Mutating a minibinder against an RNF181 homolog

The target is the E3 ubiquitin-protein ligase RNF181 homolog from the obscura group.

Target sequence: MGDSNNDLIDLNEISMDASEENQADAPPLEQSQENKNYQMENAITEIDGINFLLEKEKRNNEILLKKLKTHDQSTQVIIRNLQRKLEEVKNGRDLMLNQLVEKELSYKIDMEELTAILEDPADDITCVICLSPWQSTGAHRVVSLPCGHIFGKSCITLSIRRTKLCPKCRLQVRLPDIRFILPGTP

Starting binder sequence: PSEKLKIFNERSIEILKEHQGEDSPFIDQIRENPDVDPKKRLRNLHKLPGISPDEQISLLPYI

Predicted complex (target, then binder):
């Protein structure tokens, strides 16, 4: 981890002190003391190098921990914002669904009321133009047109003279097209 | 006639104008007999071709 060998391996400054190589013939005691001092200086230099690498690694670790914390905080903000938006959308959907259910129920009630009003068998015996019952004879007797629609004779006669159309389906008709309905037929 | 019945008749005339035109005999019948039971008028309106259930339902509040 932290493979930065190139900066740490290059210790040329330490190895450039060449005057130390010429002291091999010194008396044994002084040479032994110089060897201990030389070994102590090398140990201190190595410890200083290790401390430099340790501090560099600590700084790198601190940088990475900061980046990780910043990334985690940014991610948590995004998650909270998405959760808030999801709740807003859910609440909006639930409101719309409730409104749709209420409208569907209201429409169903209206259709049931309409159906109940439309189910009146007594209307089968009334003229759609004047709203009065048909008679078996006379001016308001039941007649039909070639399209199959049924009216009172006087009502349909006036309507044809005015518009020349069936009042229900608006197909063209003429006065001679009027047909009397015999007993036993609607 | 009551205010509801007046509105019922006016809306029925608007529907009839759209589906049958200004010369419809059902428009004249409404104008000449404004006191007719609105349920009876709605049943007659239902018998005409092309008038939607939504148009018929729109009249229910005025009955």
């Amino acid at each position: 981890m932290g493979d930065s060998n190139n900066d740490l391996i290059d210790l040329n400054e330490i190895s450039m002190d060449a005057s130390e190589e010429n002291q091999a013939d010194a008396p044994p005691l002084e040479q032994s003391q110089e060897n201990k001092n030389y070994q102590m200086e090398n140990a201190i230099t190595e410890i200083d190098g290790i401390n430099f690498l340790l501090e560099k690694e600590k700084r790198n670790n601190e940088i990475l921990l900061k980046k990780l914390k910043t990334h985690d905080q940014s991610t948590q903000v995004i998650i909270r914002n998405l959760q808030r938006k999801l709740e807003e959308v859910k609440n909006g959907r639930d409101l719309m669904l409730n409104q749709l259910v209420e409208k569907e129920l209201s429409y169903k009630i209206d259709m049931e009321e309409l159906t109940a009003i439309l189910e009146d068998p007594a209307d089968d015996i009334t003229c759609v133009i004047c709203l009065s019952p048909w008679q078996s004879t006379g001016a308001h007797r039941v007649v039909s047109l070639p399209c199959g629609h049924i009216f009172g004779k006087s009502c349909i006669t006036l309507s044809i003279r005015r518009t020349k159309l069936c009042p229900k389906c608006r197909l063209q008709v003429r006065l001679p097209d009027i047909r009397f309905i015999l007993p036993g037929t609607p | 006639p009551s205010e509801k019945l007046k509105i019922f008749n006016e809306r029925s005339i608007e529907i009839l104008k759209e589906h049958q035109g200004e010369d419809s005999p059902f428009i004249d019948q409404i104008r000449e007999n404004p006191d007719v039971d609105p349920k009876k008028r709605l049943r007659n309106l239902h018998k005409l071709p092309g008038i939607s259930p939504d148009e018929q339902i729109s009249l229910l509040p005025y009955i």

All structures and binding changes here are computed rather than measured, and reflect how a predictive model rates each variant's interface.

Swapped into the starting binder, which serves as the working design, L42F is predicted to impair binding severely. The binder's L42 sits in helix 3 and rests against L114 and I117 on a target helix. With phenylalanine there, the model cannot place the binder reliably, so there are no new contacts to read. Both side chains are hydrophobic, which suggests a problem of shape: a rigid ring may not fit where leucine does.

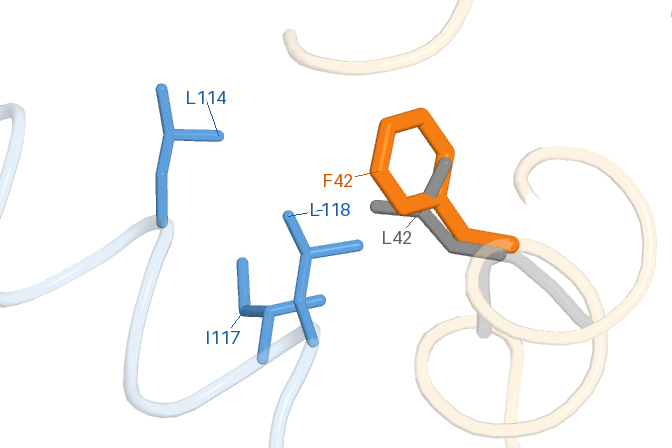
L42F beside target L114, I117 and L118, with the old side chain in gray, the new one in orange and target residues in blue. The close-ups each come from a single predicted structure, whose polar contacts are dashed; the text goes by what most predictions agree on, which may be fewer bonds.

After D28N, predicted binding is about the same. In helix 2 of the binder, D28 forms a salt bridge with the target's R162. Asparagine keeps the shape but drops the charge, and only grazes R162. The bridge apparently contributes little, as is common for charge pairs that water can reach. The working design keeps D28.

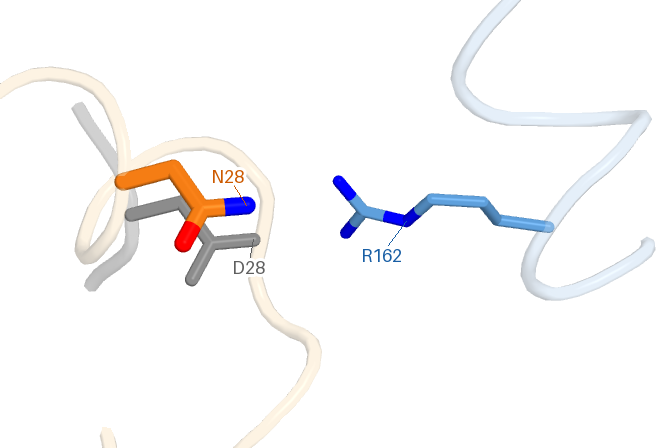
D28N and the target's R162.

Incorporating K39L is expected to reduce affinity. Lysine and leucine at this helix 3 position both lie against the target's I117, and the mutant even adds a contact between binder P53 and target M111. The contacts do not explain the loss, and K39 stays. A hydrophobic neighbor on the target does not guarantee that a more hydrophobic side chain will help.

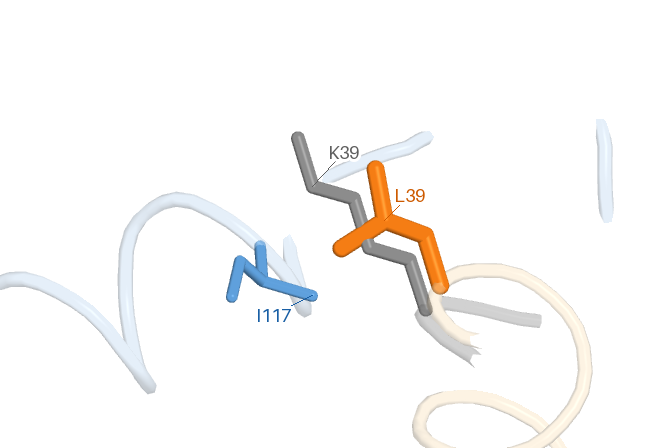
K39L next to the target's I117.

The computed effect of P25S, judged against the working design, is neutral. The binder's P25, in helix 2, leans on the target's P167, whereas serine donates or accepts a hydrogen bond at the target's S159. One modest interaction seems to substitute for another, and the mutation is not carried forward.

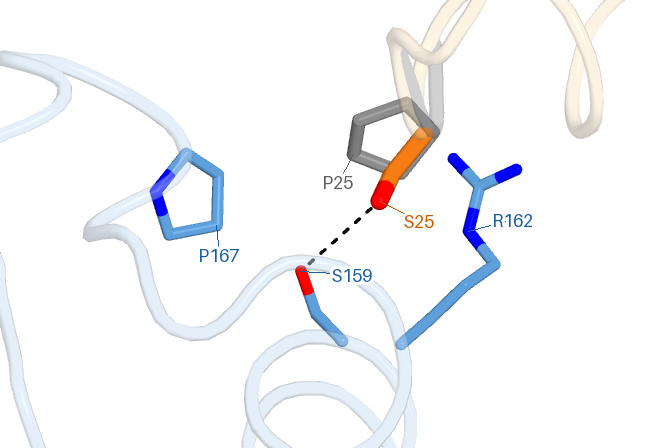
P25S among target S159, R162 and P167.

Introduced together, D28N/L42F/L60I sharply impair predicted binding, and the model finds no dependable arrangement for the complex. The mutations affect the binder's bridge to target R162, its fit against L114 and I117, and the helix 4 leucine that lies along D110 and E113. L42F alone gave a similar result and could account for this one, so we learn little about L60I. All three are dropped.

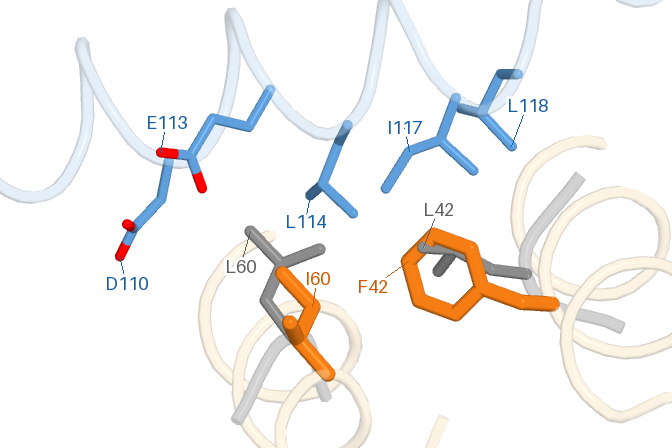
L42F and L60I with target D110, E113, L114, I117 and L118.

With K39Q/Q56R/I57D, modelled binding is greatly reduced, and the binder's position is uncertain. In the working design, K39 touches the target's I117, while Q56 and I57 in helix 4 cover L114 and the patch formed by Y107, D110 and M111. Aspartate at 57 would put a negative charge near D110 and remove hydrophobic surface, which makes it a plausible culprit. The mutant does not separate it from the other changes, however, and none is kept.

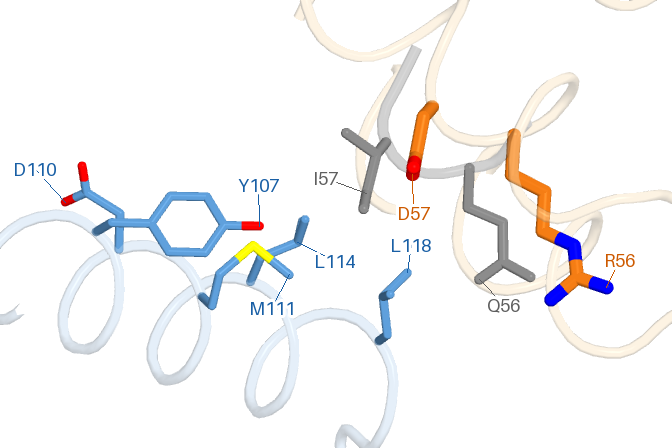
I57D and Q56R facing target Y107, D110, M111, L114 and L118.

The combination F26N/R43M/K47R is expected to lower affinity steeply, and it yields no trustworthy model of the complex. The binder's F26, in helix 2, normally nestles against target V128, I129 and P167. In helix 3, R43 lies along I117 and L118, hydrogen bonds to the I117 backbone and forms salt bridges with D120 and D123, while K47 hydrogen bonds to the D123 backbone. Losing both an aromatic ring and a paired charge could explain the drop, though the blame cannot be divided. The working design stands.

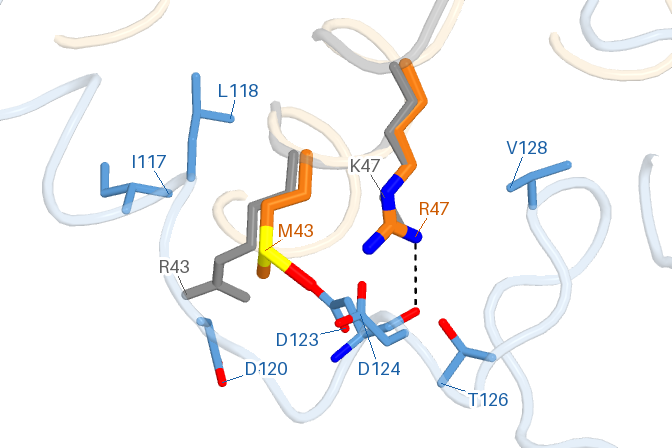
R43M and K47R near target I117, L118, D120, D123, D124, T126 and V128.

The effect of Q56I on predicted binding is a reduction. Isoleucine touches the target's L114 just as glutamine does, and binder R41 gains a contact with target L131, so the contacts offer no clear cause. Isoleucine branches close to the backbone and may sit less comfortably here than flexible glutamine. Q56 is retained.

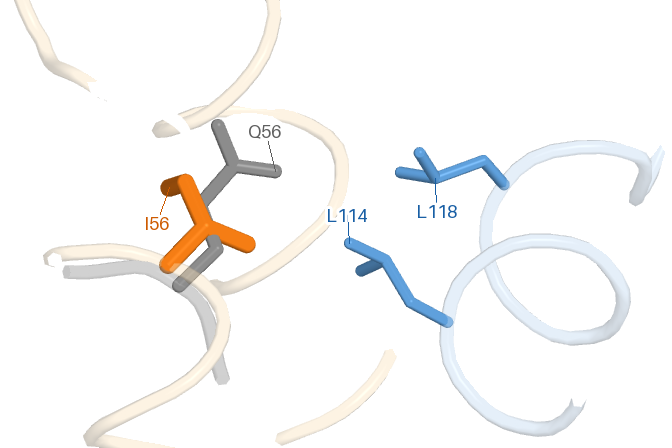
Q56I beside target L114 and L118.

Placed in the working design, L60F weakens computed binding. The ring keeps leucine's contacts with target D110 and E113 and extends to L114 and I117. Elsewhere, binder K47 reaches target V128 and binder P53 reaches M111. A longer contact list is not necessarily a better fit: the ring may crowd the surface that the binder's L42 already uses. Leucine stays.

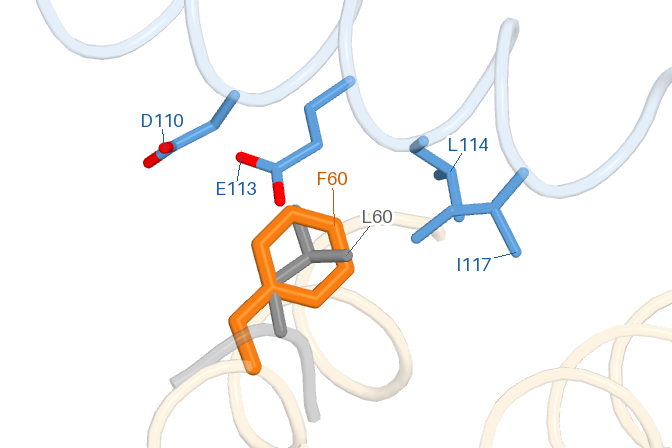
L60F against target D110, E113, L114 and I117.

After N44Q, predicted binding improves. In helix 3 of the binder, N44 touches only the target's L131. Glutamine is one methylene longer, and it hydrogen bonds to the backbone of V128 and I129 while lying against V128 and L131. Binder K47 also settles against D123 and V128, although Q29 and V36 leave L131 and K40 loses its hydrogen bond to that residue's backbone. The extra reach probably lets the amide satisfy backbone groups in this target loop. This mutant becomes the working design.

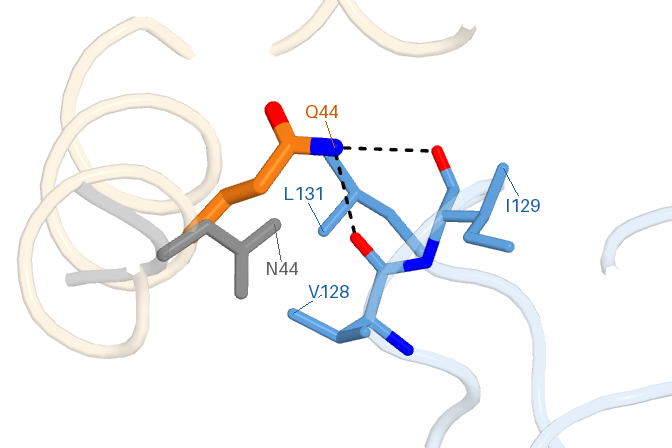
N44Q at the target loop containing V128, I129 and L131.

Incorporating R43I/L48V/I57F is predicted to reduce affinity by a large margin. Isoleucine at 43 still touches target I117, L118 and D123, but cannot make arginine's hydrogen bond to the I117 backbone or its salt bridge with D120. In a binder loop, valine at 48 gives up leucine's faint contact with V128 and P167. Phenylalanine at 57 keeps the old contacts and adds L114, while binder K47 loses a contact with D123. The missing polar interactions are a likely contributor, but any of the mutations could share the cost, and all are discarded.

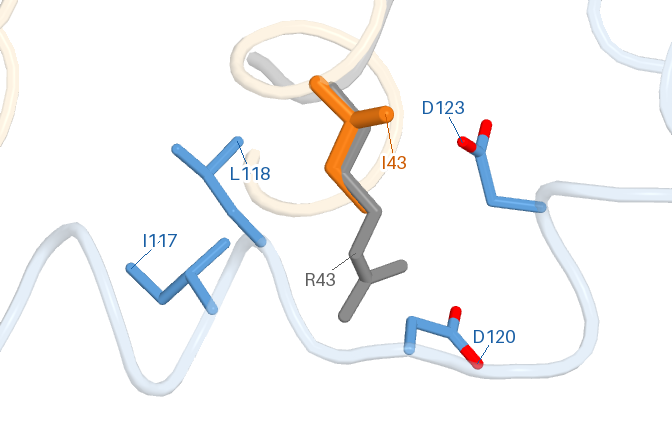
R43I with target I117, L118, D120 and D123.

Judged against the working design, R43Y lowers modelled binding. Tyrosine stays against target L118 and D123, but the D120 salt bridge and I117 hydrogen bond disappear, and binder K47 loses side-chain contact with D123 and V128. A new backbone hydrogen bond from binder D23 to target R162 does not make up the difference. Bulk seems a poor substitute for positive charge at this acidic spot, so arginine stays.

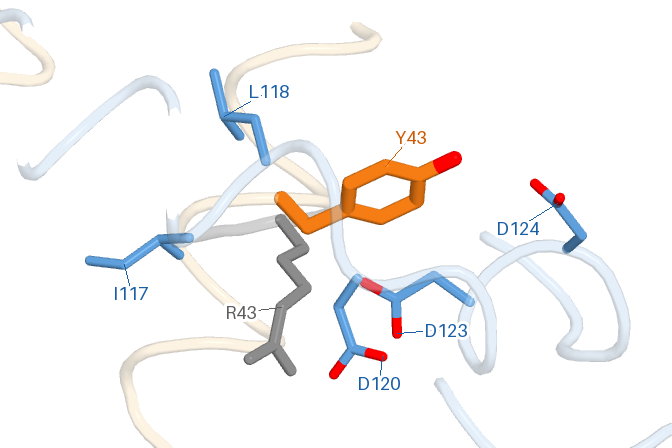
R43Y near target I117, L118, D120, D123 and D124.

Swapped into the working design, R43A impairs predicted binding. Alanine only brushes target L118 and D123, and binder K47 again loses a contact with D123. Small, branched and aromatic replacements have now all accompanied losses, which suggests that what matters is arginine's long reach and charged, hydrogen-bonding tip. R43 remains.

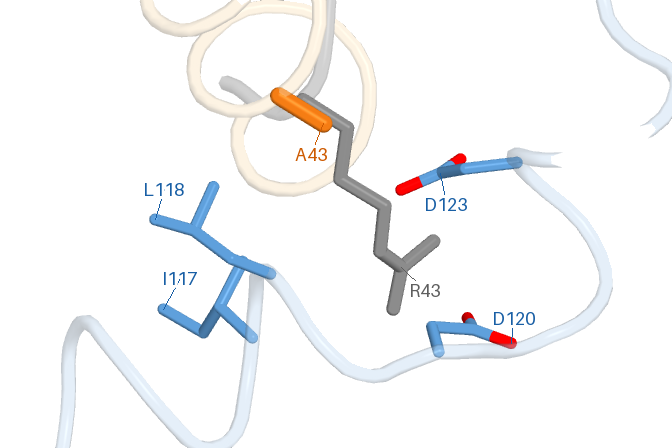
R43A with target I117, L118, D120 and D123.

After D54Y, computed binding is essentially unchanged. The binder's D54, in helix 4, just skims the target's Y107, and tyrosine finds no lasting partner. Binder K40 regains its hydrogen bond to the target's L131 backbone without evident benefit. Position 54 appears peripheral, and the mutation is set aside.

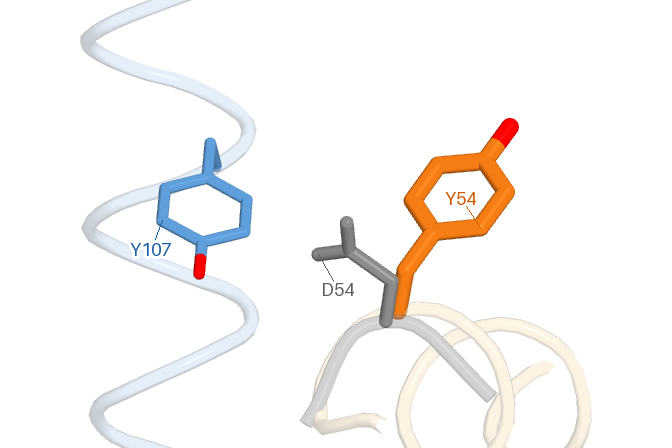
D54Y and the target's Y107.

Incorporating E18K/Q44A/P53I is not expected to alter affinity appreciably. Position 18, in helix 1, stays clear of the target with either residue. Alanine at 44 loses the backbone hydrogen bonds and hardly reaches target V128 and L131. Meanwhile, isoleucine at 53 in helix 4 makes firmer contact with M111 than proline did, binder L60 gains L114, and binder K47 loses a contact with D123. Gains along helix 4 may offset the loss at 44, or glutamine's hydrogen bonds may matter less than they seemed to, and this mutant cannot tell us which. The working design keeps Q44 and takes none of these mutations.

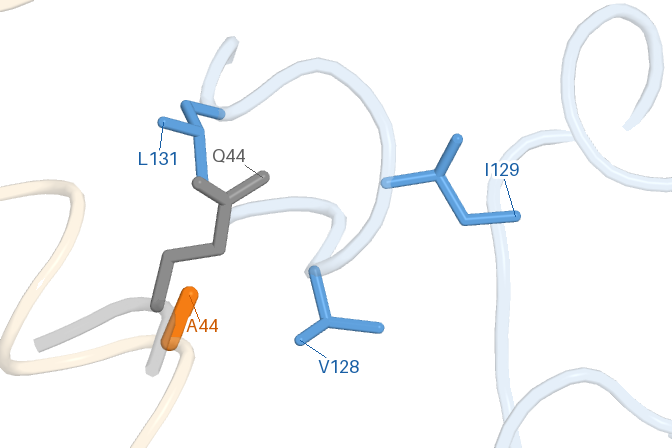
Q44A beside target V128, I129 and L131.

The predicted effect of P1M/Q20P/G21Y is an improvement. Residue 1 makes no lasting target contact before or after. In the binder loop following helix 1, proline at 20 trades glutamine's hydrogen bond to the target's P167 backbone for contact with R170, and tyrosine at 21 lies against K168, where glycine touched nothing. Binder P25 gains I129, and K40 regains L131 and its backbone hydrogen bond, while Q44 lets go of the I129 backbone. Rings can rest on the long carbon stems of lysine and arginine, and proline may also stiffen the loop, but no mutation here is tested alone. All three are carried forward.

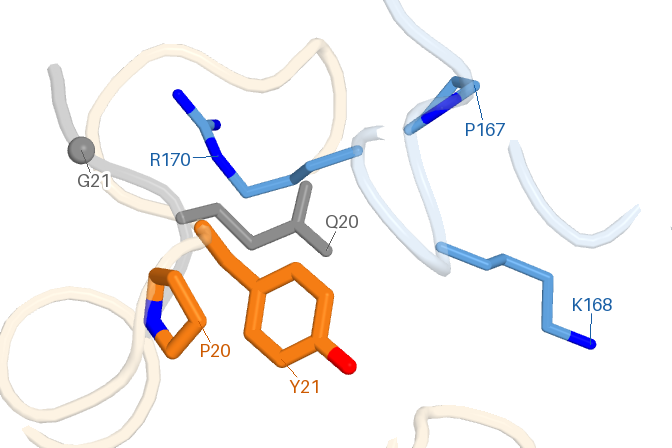
Q20P and G21Y with target P167, K168 and R170.

The best design overall is therefore P1M/Q20P/G21Y/N44Q. It is predicted to bind far better than the starting binder, and its interface is modelled with confidence.

Final binder sequence: MSEKLKIFNERSIEILKEHPYEDSPFIDQIRENPDVDPKKRLRQLHKLPGISPDEQISLLPYI

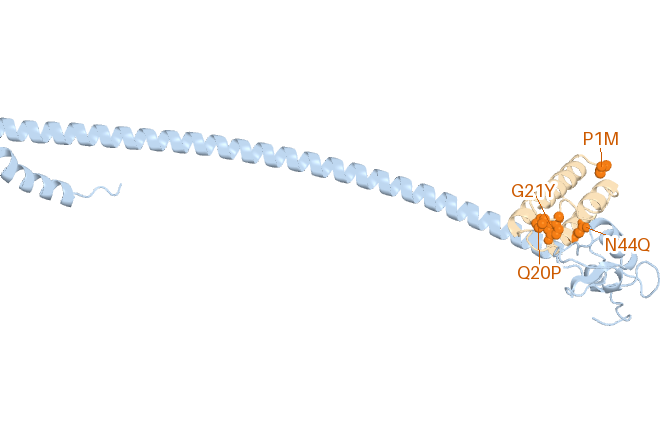
The final complex, with the target in pale blue, the binder in pale orange and side chains that differ from the start as orange spheres.

Along the target helix from Y107 to L118, the predictions favor well-fitted side chains over bigger or greasier ones. Keep binder L42 against L114 and I117, and L60 against D110 and E113, avoiding phenylalanine at both. K39 is preferred to leucine and Q56 to isoleucine. I57 covers Y107, D110 and M111 and is worth keeping, though it was changed only in combinations. At the acidic D120 and D123, the predictions favor arginine at binder position 43, with K47 alongside, and disfavor uncharged replacements for that arginine.

At the target's V128 to L131 loop, they favor glutamine over asparagine at binder position 44, where it can reach the backbone. Binder F26 supplies a hydrophobic ring for V128, I129 and P167, though its contribution was never isolated. Near target K168 and R170, the favored binder loop carries P20 and Y21 together, with D23 paired to R170. Binder positions 25, 28 and 54 tolerate the substitutions tried, and seem the places where this target asks least.